Scientist: How can a small helical binder cover a patch of exposed leucine, alanine and valine while satisfying the charged side chains and backbone groups around it? That is the problem posed by this DRTGG domain-containing protein from an Armatimonadota bacterium.

The target sequence is: MRWSDLVAALDATEAVSAPDFEFENCAAADLLSDILGTDKEDFVILTGQASPQAIRTAIAVGALGMVVVRGKHLPAETIALAENHGVPLAVTRLRMFETCVTAGEHLWTSPSIKS

The starting minibinder is: MSKVERAREILRRLKAAGNYTREAIKEALGLLANDENNEIIALIEAVPDPERRLRNAERFIEALQ

The predicted pose of the binder on its target:
């Protein structure tokens, strides 16, 4: 799945944009402990966390990008940290359940559109 | 040499020596301890898999720059 497709599917606003990329999985978590416990590769984080520490945690686990749910306000420090480290960062107004369902529909049922 | 650079150097030496123990990682990350970092440091130290624990520590150090 492409990052740009996820952003579009979630009607998300990019707070930090980056060149488009492909990813294979999502990890949904609201606790830093659950984010750090992620045993996945090539993944995007879906989280309710808007703090700079969430960005540091995403970098520590090697996440490819992060989507913040519920339309949360992103502090300037969070945006700056993500920008300085080249972490794609977007916000969706969707709540966590709808965000996960939407991401799962695209990841697991529609790998490509045409040959 | 900054605390971040010292921590990175310690991790490089641990990786070269194959020493991925929790205690060795704690020594390196302890240089970075403060009110902001302490939770993330503790969580990294608690990662069960030694190789993942080391990778998480290395990436966290990069995120402090």
């Amino acid at each position: 799945m492409r990052w740009s497709d996820l952003v579009a599917a979630l009607d998300a606003t990019e707070a930090v944009s980056a060149p488009d990329f492909e990813f294979e999985n999502c990890a949904a978590a609201d606790l830093l402990s659950d984010i750090l416990g992620t045993d996945k590769e090539d993944f995007v984080i879906l989280t309710g966390q808007a703090s700079p520490q969430a960005i540091r945690t995403a970098i520590a686990v090697g996440a490819l990008g992060m989507v913040v749910v519920r339309g949360k306000h992103l502090p300037a420090e969070t945006i700056a940290l993500a920008e300085n480290h080249g972490v794609p960062l977007a916000v969706t107004r969707l709540r966590m359940f709808e965000t996960c369902v939407t991401a799962g529909e695209h990841l697991w049922t529609s790998p490509s559109i045409k040959s | 040499m900054s605390k971040v650079e010292r921590a990175r150097e310690i991790l490089r030496r641990l990786k070269a020596a194959g020493n991925y123990t929790r205690e060795a990682i704690k020594e390196a990350l302890g240089l970075l301890a403060n009110d902001e970092n302490n939770e993330i440091i503790a969580l990294i130290e608690a990662v069960p898999d030694p190789e993942r624990r080391l990778r998480n520590a290395e990436r966290f150090i990069e995120a402090l720059q």

Colleague: It approaches mainly with its third and fourth helices. The structures and the direction of each binding change are computed, with no measurement to confirm them.

Scientist: What does L54->F do? This binder residue, in helix 4, has no lasting target contact.

Colleague: It is predicted to be beneficial and enters the parent sequence, the best design so far. Phenylalanine makes no lasting contact either, so the interface offers no explanation.

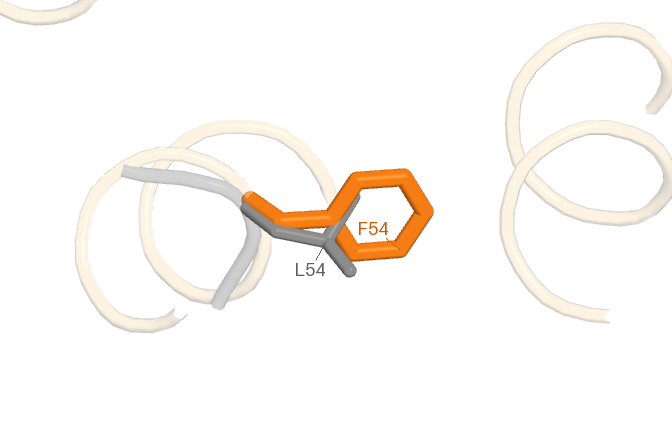
Binder L54->F, with no target residue close enough to draw; close-ups show old side chains in gray, new ones in orange and target residues in blue. Dashes in these pictures mark polar contacts in a single prediction; the description keeps to bonds found in a majority of the models.

Scientist: And R52->Q, where the helix 4 arginine lies against target D39?

Colleague: It ranks lower, and the complex cannot be placed reliably. Losing a positive charge beside aspartate may be responsible.

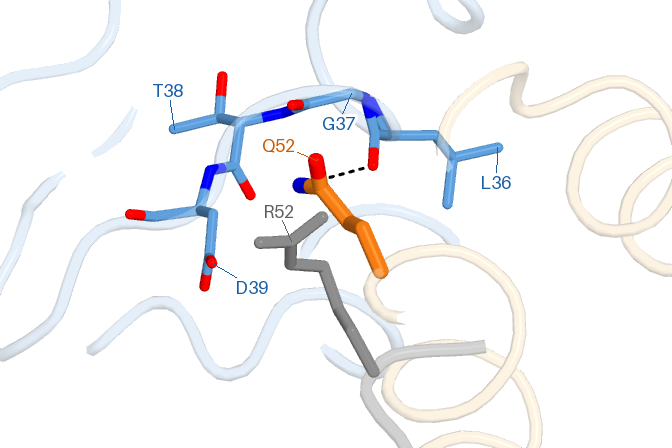
Binder R52->Q near target L36, T38 and D39.

Scientist: Binder loop residue E36 hydrogen-bonds through its backbone to target Q53. What about E36->G?

Colleague: It is predicted to be deleterious. The bond survives, so the cost may come from a more flexible loop or the missing negative charge.

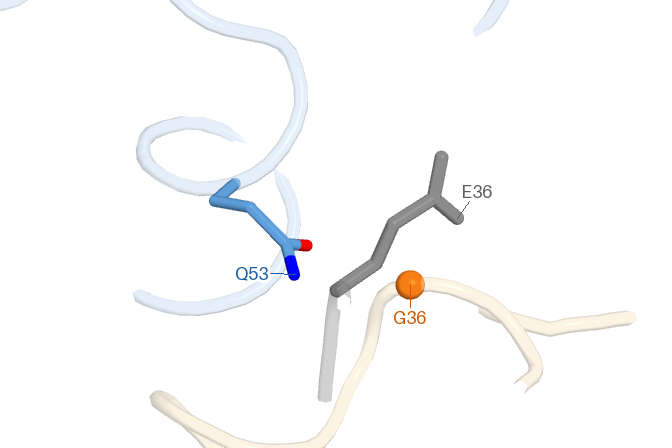
Binder E36->G beside target Q53.

Scientist: What about E36->D/N56->R? Besides that loop contact, this changes a helix 4 asparagine that only grazes target L36, A60 and V61.

Colleague: The pair is predicted to be neutral and is not kept. Aspartate retains the backbone bond. Arginine meets target A60 and V61 and hydrogen-bonds to the backbone of L36 and T38, while binder I44 leaves target L36. Gains and losses may cancel.

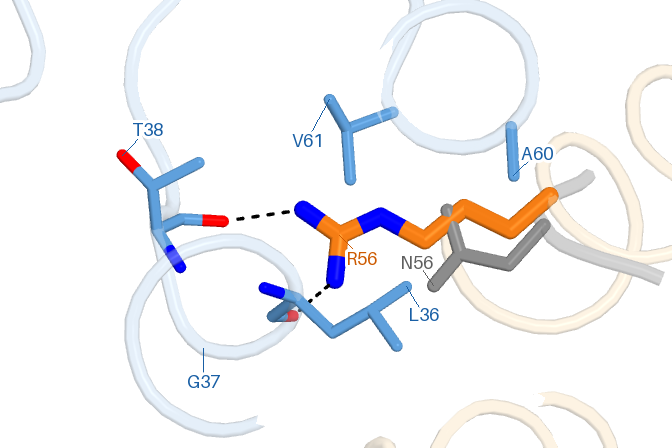
Binder N56->R among target L36, T38, A60 and V61.

Scientist: In helix 3, binder L43 rests on target L32, S33 and L36. How does L43->F fare?

Colleague: It scores below the parent sequence, with no dependable pose. The ring may be too bulky here.

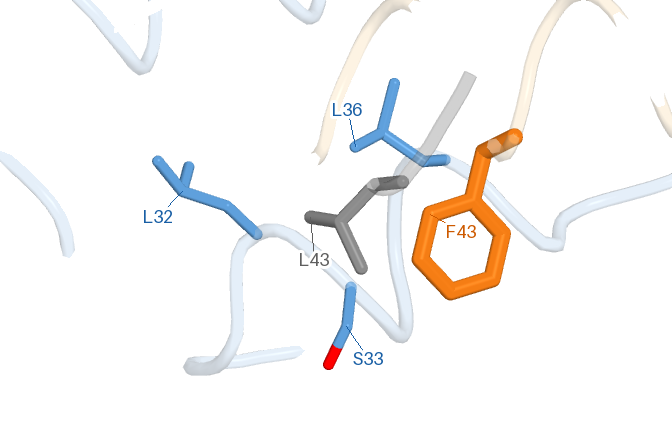
Binder L43->F facing target L32, S33 and L36.

Scientist: And N56->Y, at the asparagine skimming target L36, A60 and V61?

Colleague: It is predicted to bind much more tightly and is carried forward. Tyrosine packs against those residues, and binder R59 gains a hydrogen bond to the target A60 backbone, although binder I44 loses target L36. The ring probably buries nonpolar surface that asparagine leaves exposed.

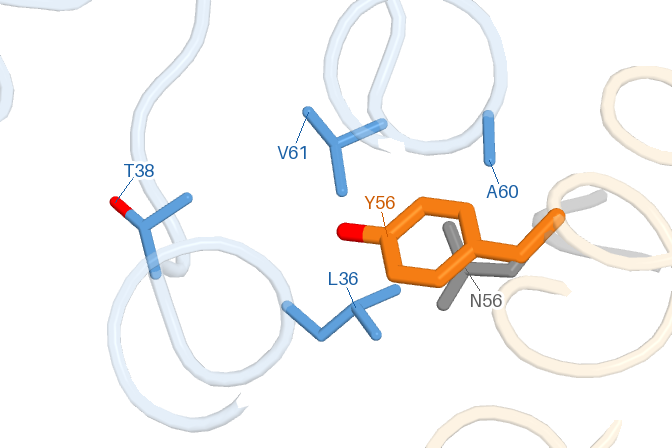
Binder N56->Y with target L36, T38, A60 and V61.

Scientist: Binder I40, in helix 3, leans on target Q53. Does I40->L matter?

Colleague: It ranks about level, so isoleucine stays. Leucine lies against target R56 and T57, and binder E36 forms a salt bridge with that arginine. Either aliphatic shape seems acceptable.

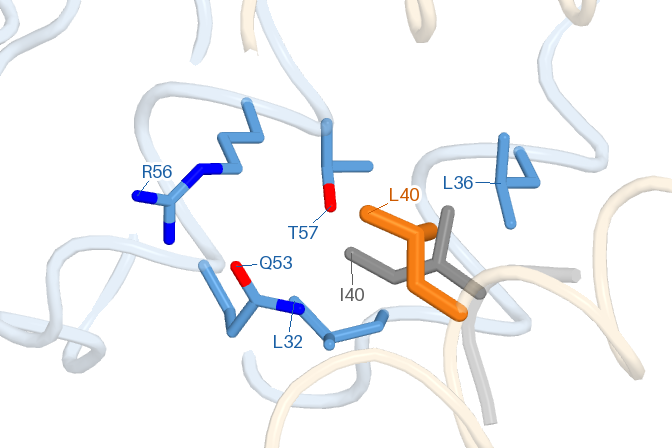
Binder I40->L near target Q53, R56 and T57.

Scientist: What about A63->Q? This helix 4 alanine sits against target R56 and I59.

Colleague: The modelled interface deteriorates sharply. Glutamine only brushes target I59, and the binder shifts: its E36 and I40 leave target Q53, its L43 leaves L32, and its E39 and I40 settle against R56. A long side chain probably cannot fit the original arrangement.

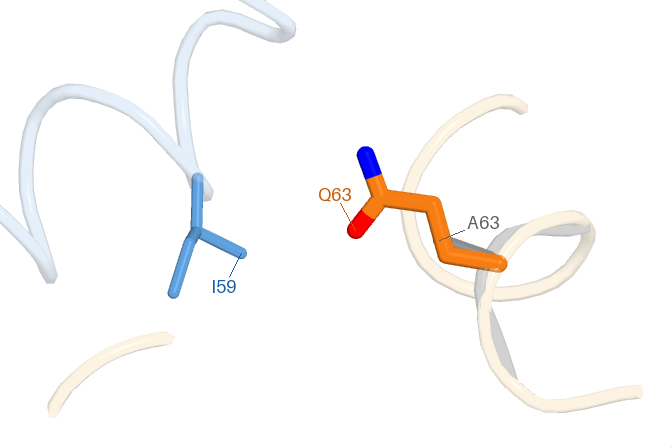
Binder A63->Q beside target I59, with the old binder overlaid on the new pose.

Scientist: Take R59->H/E62->Q in helix 4. The arginine contacts target I59, A60 and G62 and bonds to the A60 backbone, while the glutamate grazes target H85.

Colleague: The pair ranks lower. Histidine keeps its A60 contacts but loses I59 and G62, glutamine still grazes H85, and binder L64 leaves target R56. A new salt bridge from binder R55 to target E41 evidently does not compensate. Histidine's shorter reach may matter, though the mutations are not separated.

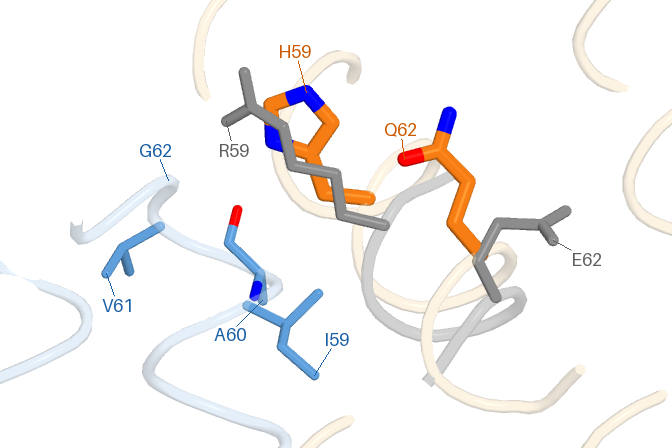
Binder R59->H/E62->Q with target I59, A60, V61 and G62.

Scientist: And V47->L, at a binder loop residue just reaching target L36?

Colleague: It is predicted to be neutral, so valine remains. Leucine's contact is equally faint. Binder R52 gains a salt bridge to target D39 while binder Y56 loses target L36, perhaps an even trade.

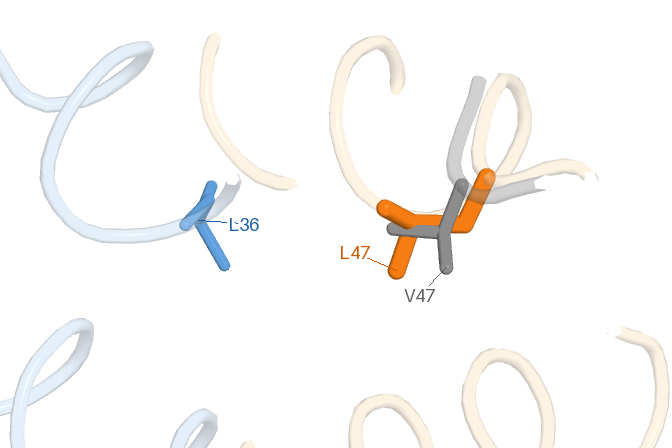
Binder V47->L beside target L36.

Scientist: What of E39->R/I40->L in helix 3? The glutamate skims target L32, and the isoleucine meets target Q53.

Colleague: It is predicted to bind more weakly. The new arginine finds no steady partner, while binder L40 and E36 again engage target R56. Since I40->L alone is neutral, the charge reversal is the likelier cause.

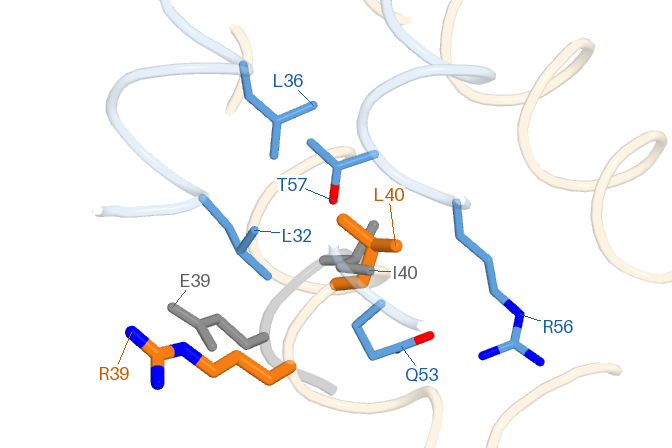
Binder E39->R/I40->L near target L32, L36, Q53 and R56.

Scientist: How does A63->E fare, at the alanine against target R56 and I59?

Colleague: It scores far below the parent sequence and yields no trustworthy pose. Glutamate could in principle pair with arginine but, like glutamine, is probably too long here.

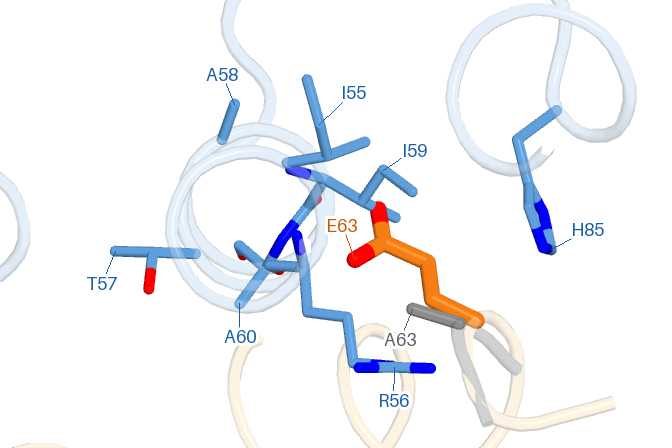
Binder A63->E near target R56, I59 and H85, with the variant overlaid on the earlier pose.

Scientist: And V47->I/Y56->F? The valine grazes target L36, and the tyrosine covers target L36, A60 and V61.

Colleague: The pair is predicted to be deleterious. Phenylalanine covers the same residues, isoleucine has no steady contact, and binder R52 gains a bond to the target T38 backbone. The lost hydroxyl or the altered loop could be responsible; the contacts do not settle it.

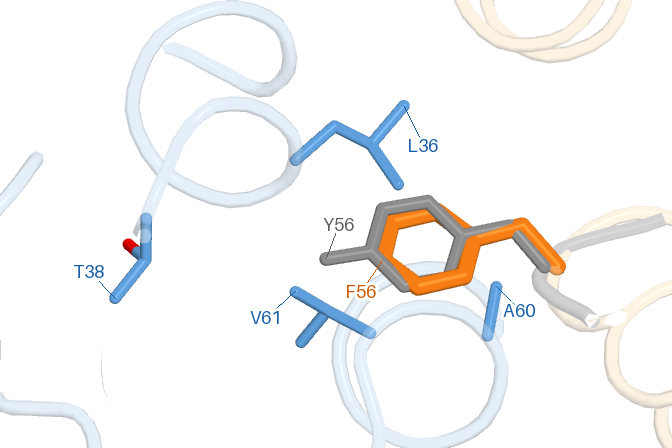
Binder Y56->F with target L36, T38, A60 and V61.

Scientist: What about R59->Y/E62->K, replacing the arginine along target I59, A60 and G62 and the glutamate near target H85?

Colleague: It ranks far lower. Tyrosine lies on target V61 and G62 without the backbone bond, and lysine has no lasting contact. The binder moves, giving up its hold on target Q53 and the contact between its L43 and target L32. Losing arginine's anchoring may contribute, but either mutation could matter.

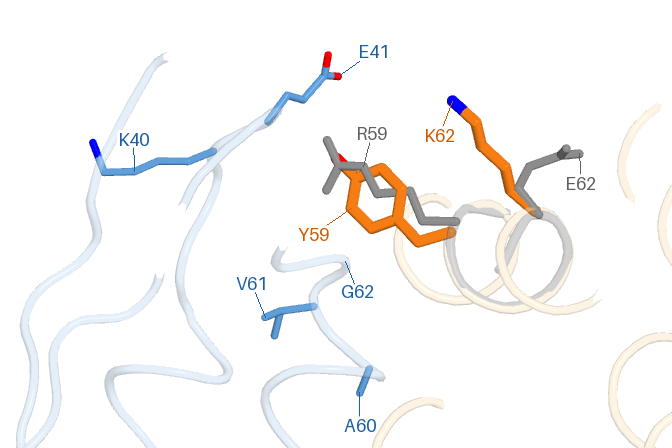
Binder R59->Y/E62->K near target E41, A60, V61 and G62, with the old binder overlaid on the new pose.

Scientist: Binder R52 now only brushes target T38 and D39. What does R52->H do?

Colleague: The modelled interface deteriorates. Histidine makes no steady contact, and binder Y56 loses target L36. As with glutamine, a shorter, largely uncharged side chain seems less suited to this acidic loop.

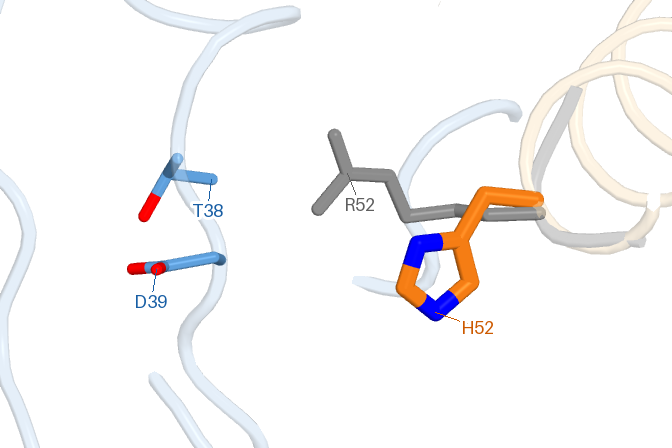
Binder R52->H near target T38 and D39.

Scientist: And R59->E alone, at the arginine spanning target I59, A60 and G62?

Colleague: It is predicted to bind far more weakly. Glutamate retains only packing against A60. It has less reach and cannot donate a hydrogen bond to a backbone carbonyl, which probably both matter.

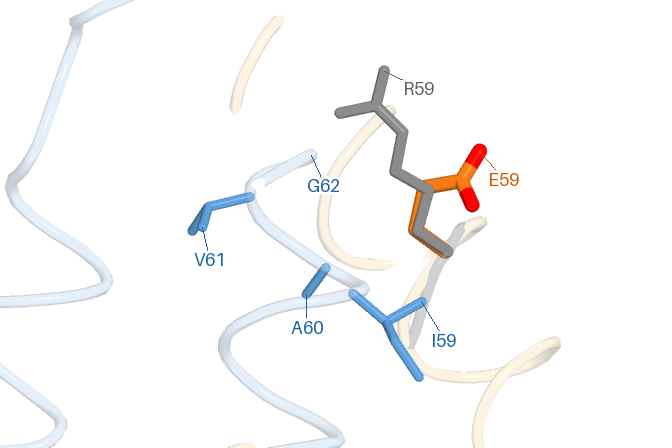
Binder R59->E with target I59, A60, V61 and G62.

Scientist: What about L43->G/A63->T? The leucine rests on target L32, S33 and L36, and the alanine on target R56 and I59.

Colleague: The pair ranks far higher and is kept. Threonine preserves alanine's packing and hydrogen-bonds to target R56 through both backbone and side chain. Glycine hardly reaches target L36, but binder E39 now lies against target L32 and bonds to the backbone of L32 and S33. Removing leucine may let helix 3 approach, while threonine adds polarity without much length. Neither mutation can be credited alone.

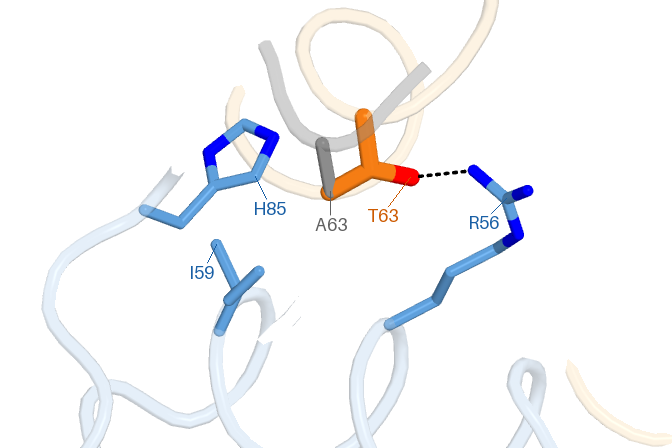
Binder A63->T with target R56, I59 and H85.

Scientist: Which design is best overall?

Colleague: The one carrying L43->G/L54->F/N56->Y/A63->T, which ranks far above the start and has a confidently predicted interface.

Its sequence is: MSKVERAREILRRLKAAGNYTREAIKEALGLLANDENNEIIAGIEAVPDPERRFRYAERFIETLQ

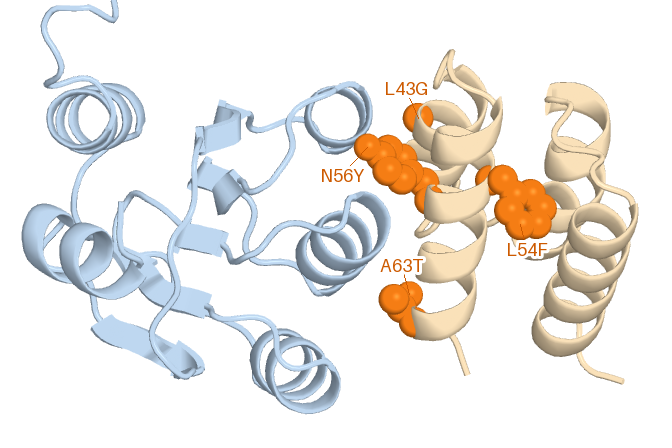
The final complex, with the target pale blue, the binder pale orange and side chains that differ from the start as orange spheres.

Scientist: So what does this target want from a binder?

Colleague: The predictions favor tyrosine at binder position 56 over target L36, A60 and V61, arginine at 59 reaching the target A60 backbone, and arginine at 52 near target D39. They favor a compact residue at 63 against target R56 and I59, best as threonine paired with glycine at 43. In that design, binder E39 bonds to the backbone of target L32 and S33, E36 and N37 hold target Q53, I40 and I44 cover target L36, and F60 and L64 flank target R56. Phenylalanine at 54 helps without an evident contact.

They disfavor long side chains at binder position 63, phenylalanine at 43, glycine at 36, the tested replacements for either arginine, and probably a positive charge at 39.